# Mutations in a nanobody modelled against a carrier domain-containing protein

Target, a carrier domain-containing protein: MSKETFLANFLSVTDFQNPVEVTMDTLLKDLPEWDSLAALGVIIMFDTEYGQTITGDDLSKAKSVGDLYQMLRH

Starting nanobody, numbered sequentially along the chain: EVQLVESGGGLVQAGGSLGLSCSASGLTVSKQNMGWYRQAPGKQREFVARIYSVGFLVYADTVKGRFTISRDNAKNTVYLQMNSLKPEDTAVYYCSSGSPALGKYWGQGTLVTVSS

In silico complex, binder last:
């Protein structure tokens, strides 16, 4: 799985109003617009882009964007 | 060039209904995540509704059950049907798009005024 593609998909589905640079080390809590709507976007991304169902509980365990990336199945 | 053009704004009495349209050019609405945001005077722009490219719908809690987002792929247009309007819904409403390839785009907005 491409890290670059994952980061692009992440920014697309979270739909932040303001531009933000995101890396695998970026903490979710440090994103100014991270909220429950952004989290729902991520759940949708896993299903639609990666064919993987995750729960809100699964998502709550992630601290960084890289933690989300590591949740992907091979 | 990407353009998003909102229309349908106006003055409406509380409890009334109003339909907004967003005509898109330079992008295909079915291939993008499309959304509506609003900004009241003196406030920050806030999320209203989103339709994901795959058809999934998301709404802000303040509008659930009253507003409906939809799209017509043949007309390349996104809609926001607003029912049971309240004075606090008064705002400039913006259509938006987001895509990894195209970036984030905004329309110029359409004013909705809800009088009591």
């Amino acid at each position: 799985m491409s890290k670059e593609t994952f980061l692009a998909n992440f920014l697309s589905v979270t739909d932040f109003q303001n531009p933000v640079e995101v890396t695998m080390d970026t903490l979710l809590k440090d994103l100014p617009e991270w909220d429950s709507l952004a989290a729902l976007g991520v759940i949708i991304m896993f299903d639609t882009e990666y064919g993987q169902t995750i729960t809100g509980d699964d998502l709550s365990k992630a601290k960084s964007v890289g933690d989300l990336y590591q949740m992907l199945r091979h | 060039e990407v353009q998003l053009v909102e229309s349908g704004g106006g003055l409406v009495q509380a409890g009334g209904s109003l339909g907004l349209s967003c005509s898109a050019s330079g992008l295909t609405v079915s291939k993008q995540n499309m959304g509506w945001y609003r900004q009241a005077p003196g406030k920050q722009r806030e999320f209203v509704a989103r339709i994901y490219s795959v058809g999934f719908l998301v709404y802000a809690d303040t509008v659930k059950g009253r507003f409906t987002i939809s799209r017509d792929n043949a007309k390349n247009t996104v809609y926001l049907q607003m029912n049971s309007l309240k004075p606090e819904d008064t705002a400039v409403y913006y259509c938006s798009s987001g895509s990894p390839a195209l970036g984030k785009y905004w329309g110029q907005g359409t004013l909705v005024t809800v009088s009591s």

All structures and binding effects described here are computed rather than measured.

## Tyr52Val, Val54Phe and Pro100Val

With these three binder mutations, predicted binding drops below that of the starting design. Originally, in CDR2, Tyr52 hydrogen-bonds to the backbone of target Val13 and packs against target Val13 and Ile44, while Val54 meets target Thr48. Pro100, in CDR3, rests on target Ser12. The variant has no reliable modelled complex, and this design cannot apportion the loss.

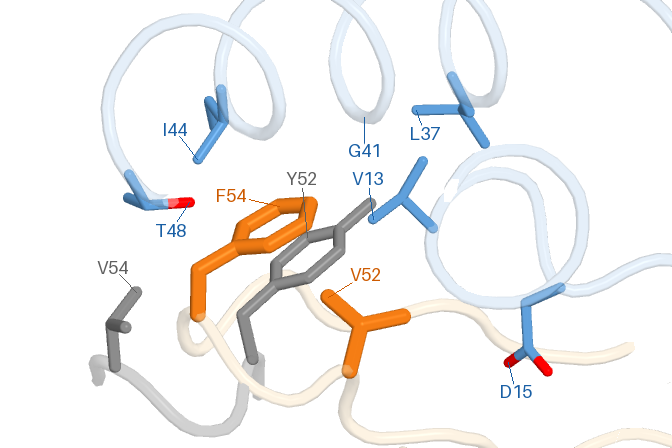
Tyr52Val and Val54Phe near target Val13, Ile44 and Thr48, with old side chains gray, new ones orange and target residues blue. Throughout, dashed lines are the polar contacts of just the one model drawn; the text goes by what most predictions agree on, which may be fewer bonds.

## Ala101Val

Predicted binding after Ala101Val is about unchanged. Ala101 in CDR3 has no consistent partner, whereas valine reaches target Leu11. The added hydrophobic contact brings no evident benefit, and the starting design remains the running best.

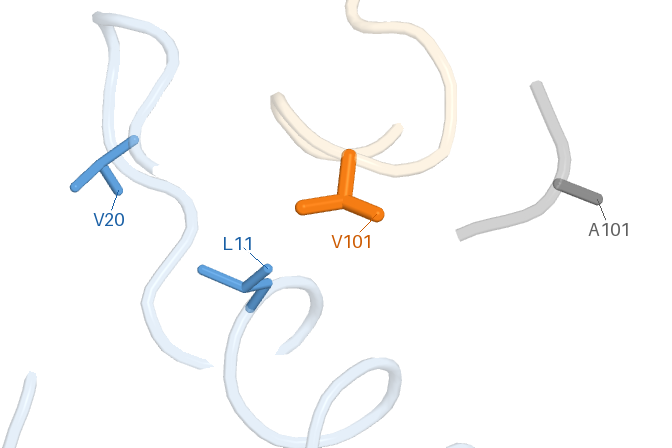
Ala101Val near target Leu11 and Val20, with the old binder superposed on the new pose.

## Tyr52Ser

Next to the running best, the Tyr52Ser variant is predicted to bind worse. Serine retains a hydroxyl but is probably too short to reach the backbone of target Val13, and it has no ring to lay against target Ile44. This is an inference, since the variant's placement is uncertain.

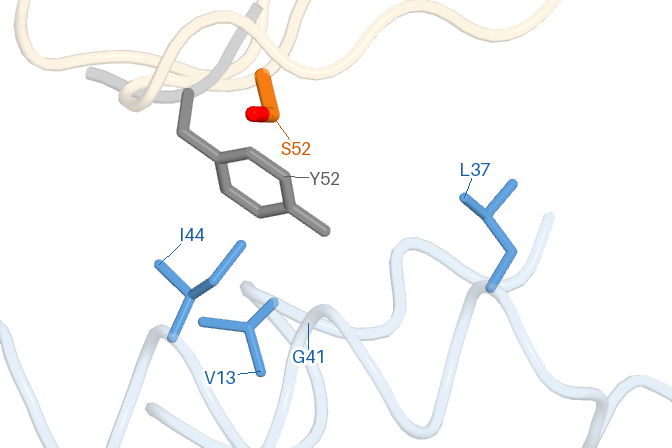
Tyr52Ser near target Val13, Gly41 and Ile44.

## Val58Asp

Val58Asp weakens the modelled interaction. Val58 in CDR2 lies against Leu40 on a target helix. No dependable pose emerges for the variant, but a carboxylate beside leucine would plausibly shed water without gaining a polar partner.

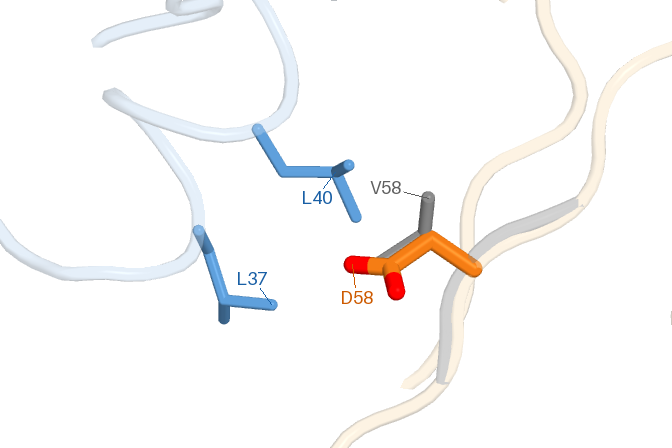
Val58Asp near target Leu37 and Leu40, superposed on the earlier pose.

## Asn33Glu, Phe56Tyr and Gly98His

Relative to the running best, this design is expected to bind worse. Beforehand, Asn33 in CDR1 hydrogen-bonds to target Ser12, Phe56 in CDR2 covers target Ile44, and Gly98 in CDR3 grazes target Ser12 and Asp15. Glutamate might repel that aspartate, or histidine might crowd it, but the complex is unresolved and no mutation is isolated.

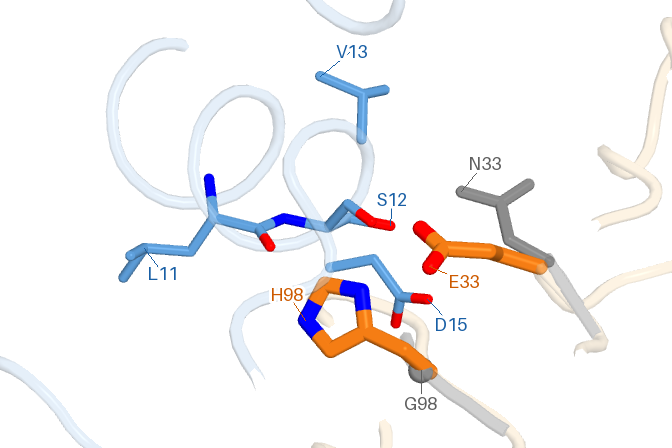
Asn33Glu and Gly98His near target Ser12 and Asp15, superposed on the earlier pose.

## Ser53Lys

With Ser53Lys, predicted binding rises. Ser53 in CDR2 makes no lasting contact, while lysine forms a salt bridge with Glu49 on a target helix. Its length and positive charge appear to recruit an acidic group that serine leaves unused. This design becomes the running best.

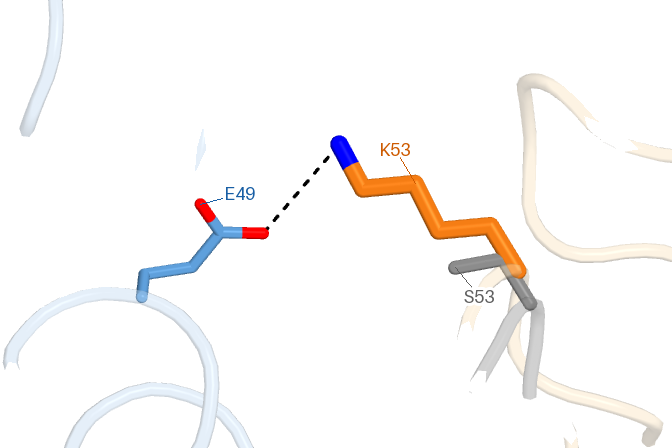
Ser53Lys beside target Glu49.

## Arg50Gln

Computed binding after Arg50Gln is greatly reduced. Arg50 in CDR2 lies against Asp15 in a target loop and forms a salt bridge with it. The variant cannot be placed reliably, but neutral glutamine cannot preserve the charge pair, which likely accounts for the loss.

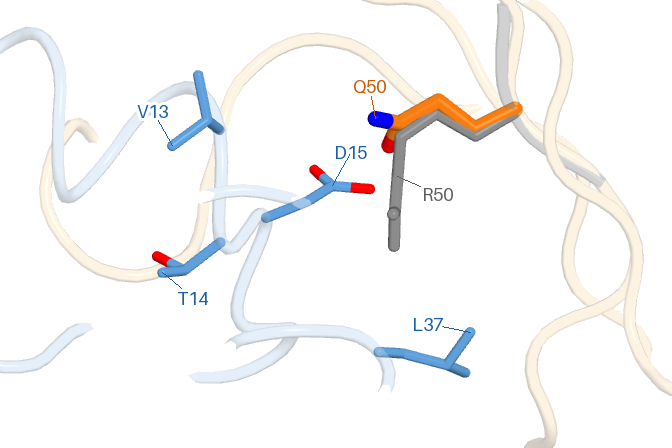
Arg50Gln near target Thr14 and Asp15, superposed on the earlier pose.

## Tyr52Leu

Compared with the running best, the Tyr52Leu variant is predicted to bind far worse. Its pose is uncertain. Leucine is hydrophobic, but it cannot reproduce tyrosine's hydrogen bond to the backbone of target Val13 or its flat surface against target Ile44. Together with the serine result, this suggests that neither a small polar group nor aliphatic bulk suffices.

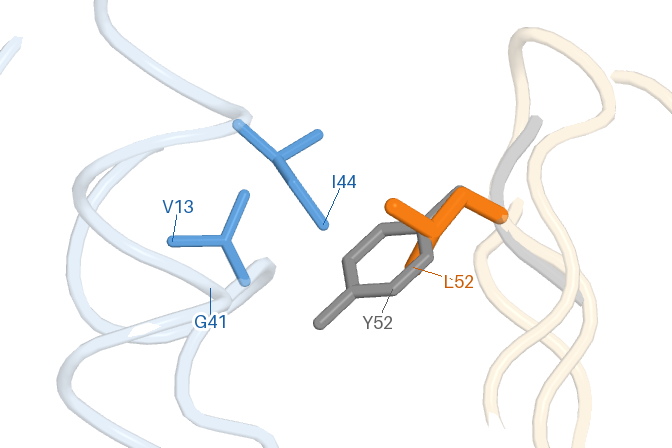
Tyr52Leu near target Val13 and Ile44, superposed on the earlier pose.

## Lys53Arg

Lys53Arg leaves the modelled interaction at about the same strength. Both side chains form the salt bridge with target Glu49, so a positive charge with enough reach seems to matter more than its shape. The running best keeps lysine.

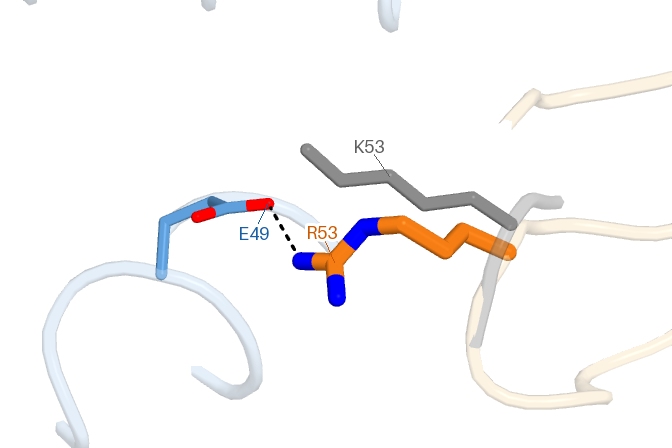
Lys53Arg beside target Glu49.

## Lys104Ser

Relative to the running best, Lys104Ser is expected to bind much worse. Lys104 in CDR3 forms a salt bridge with target Asp15 and lies along target Phe16 and Gln17. Serine offers neither the charge nor the long aliphatic stem, a plausible explanation although the variant yields no trustworthy structure.

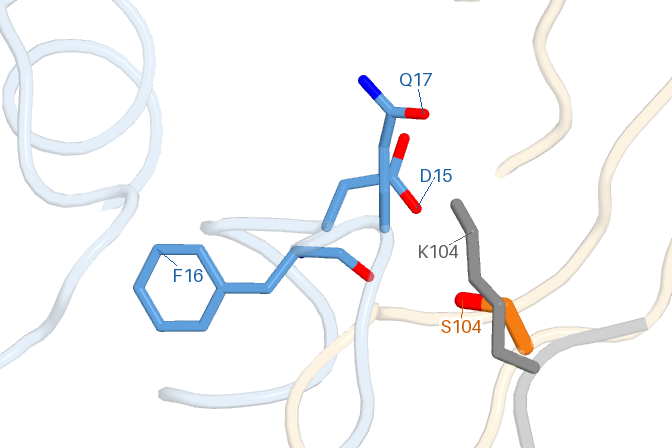
Lys104Ser near target Asp15, Phe16 and Gln17, superposed on the earlier pose.

## Gly98Ser

With Gly98Ser, predicted binding rises sharply. Gly98 hydrogen-bonds through its own backbone to target Ser12, whereas Ser98 bonds to that residue's backbone. Nearby, binder Pro100 gains packing against target Asn9. Serine is less flexible than glycine and may settle CDR3 against this helix. The design becomes the running best, carrying Lys53 and Ser98.

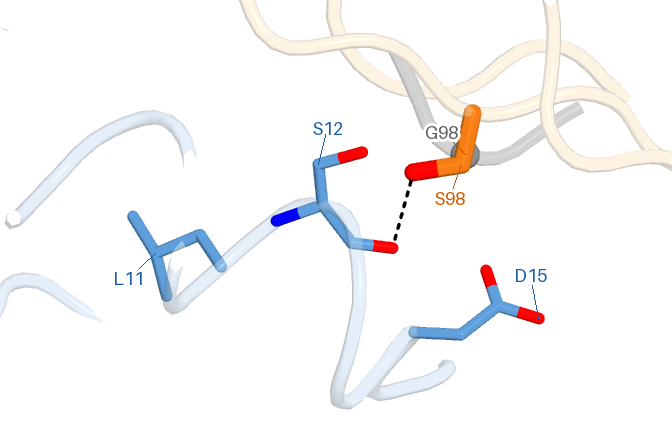
Gly98Ser near target Leu11, Ser12 and Asp15.

## Lys104His

Modelled binding after Lys104His is greatly reduced. Histidine makes a hydrogen bond to target Asp15 in place of lysine's salt bridge, and the packing against target Phe16 disappears. Shorter and mostly neutral, it apparently lacks the same properties that serine does at this position.

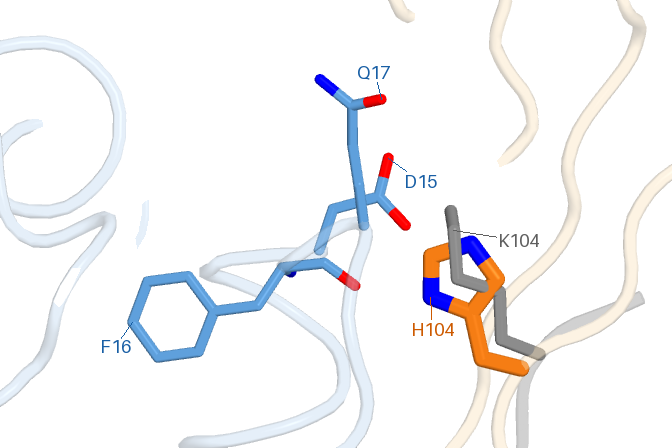
Lys104His near target Asp15, Phe16 and Gln17.

## Tyr52Val, Lys53Tyr and Ser99Gln

Next to the running best, this variant is predicted to bind far worse. It removes the tyrosine that engages target Val13 and Ile44 and the lysine paired with target Glu49, while the replaced Ser99 only brushes target Ser12. Earlier single mutations make the first two losses likely contributors, but their shares are unknown and no convincing pose is found.

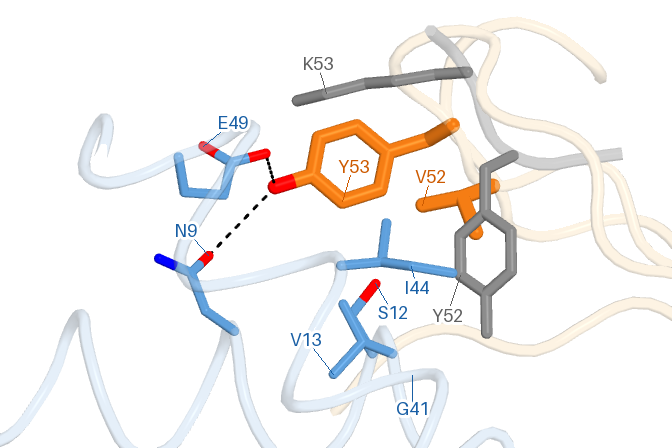
Tyr52Val and Lys53Tyr near target Val13, Ile44 and Glu49.

## Arg50Leu, Phe56Trp and Pro100Ala

Together these mutations greatly weaken the computed interaction. In the running best, Arg50 pairs with target Asp15, Phe56 contacts target Ile44, and Pro100 sits against target Ala8, Asn9 and Ser12. Losing the salt bridge could be enough, as Arg50Gln suggests, but the new contacts are undetermined and the other mutations may contribute.

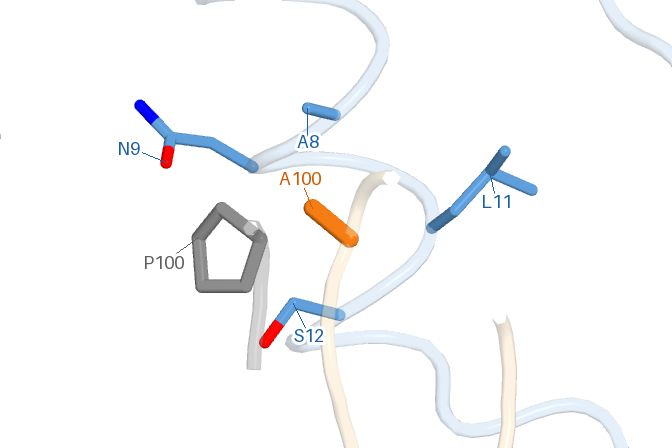
Pro100Ala near target Ala8, Asn9 and Ser12, superposed on the earlier pose.

## Lys31Thr, Val54Ser and Phe56Ile

Relative to the running best, this design is expected to bind better. Position 31 in CDR1 has no stable target contact before or after. Ser54 still meets target Thr48, and Ile56 still packs against target Ile44. The smaller side chains keep the same partners, so the contacts do not explain the gain or single out a mutation. All three are carried forward.

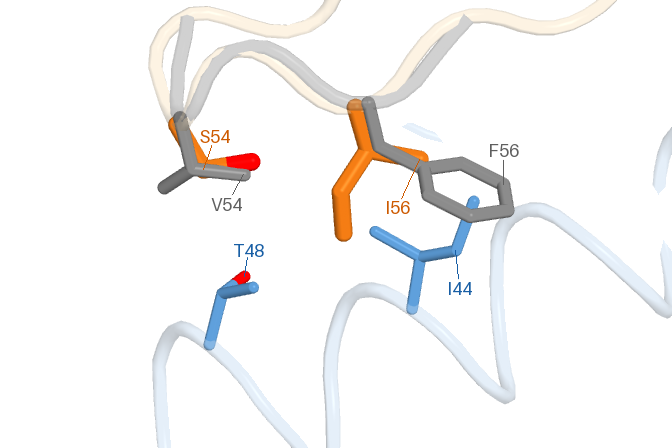
Phe56Ile and Val54Ser near target Ile44 and Thr48.

## Ser96Met

With Ser96Met, predicted binding drops steeply. Ser96 in CDR3 only skims target Asp15, and methionine packs against it. Meanwhile, binder Lys104 loses its salt bridge to that aspartate and hydrogen-bonds to the backbone of target Leu11. The larger, nonpolar side chain appears to gain its contact by displacing a more valuable charge pair.

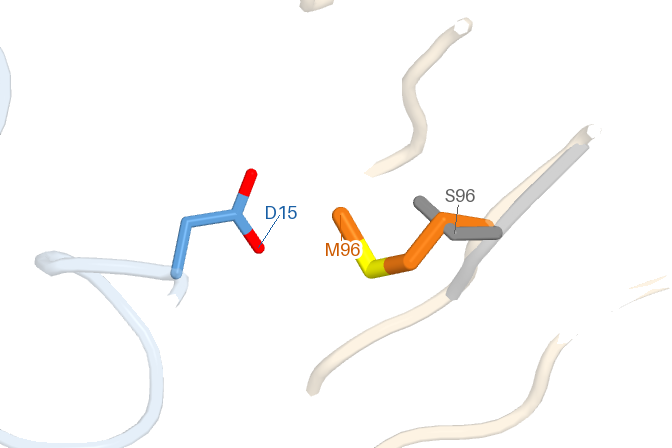
Ser96Met beside target Asp15.

## Lys31Thr, Ser53Lys, Val54Ser, Phe56Ile and Gly98Ser combined

The best design overall carries these five mutations and is predicted to bind far better than the start, with a confidently modelled interface.

Final nanobody: EVQLVESGGGLVQAGGSLGLSCSASGLTVSTQNMGWYRQAPGKQREFVARIYKSGILVYADTVKGRFTISRDNAKNTVYLQMNSLKPEDTAVYYCSSSSPALGKYWGQGTLVTVSS

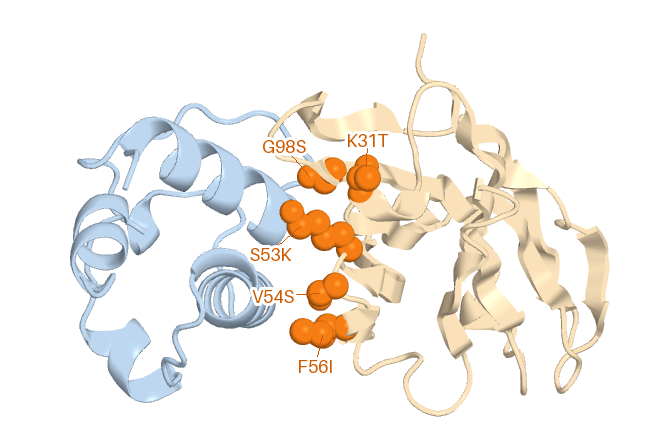
The final complex, with the target pale blue, the binder pale orange and side chains that differ from the start as orange spheres.

The predictions favor long, positively charged binder side chains facing the target's acids: Arg50 and Lys104 at Asp15, and lysine or arginine at position 53 for Glu49. They also favor binder Tyr52, which combines ring packing with a hydrogen bond to the backbone of target Val13, and a small, polar Ser98 against target Ser12.

Hydrophobic binder residues Phe47, Val58 and Ile56 cover target Leu37, Leu40 and Ile44, respectively. Binder Asn33 and Pro100 hold the helix around target Ser12, while framework Tyr37, Arg45 and Trp106 meet the loop around target Gln17. Of these positions, only 58 is tested alone.

The predictions disfavor removing either positive charge near target Asp15, crowding that site from binder position 96, replacing Tyr52 with a small or aliphatic residue, and placing an acid against target Leu40.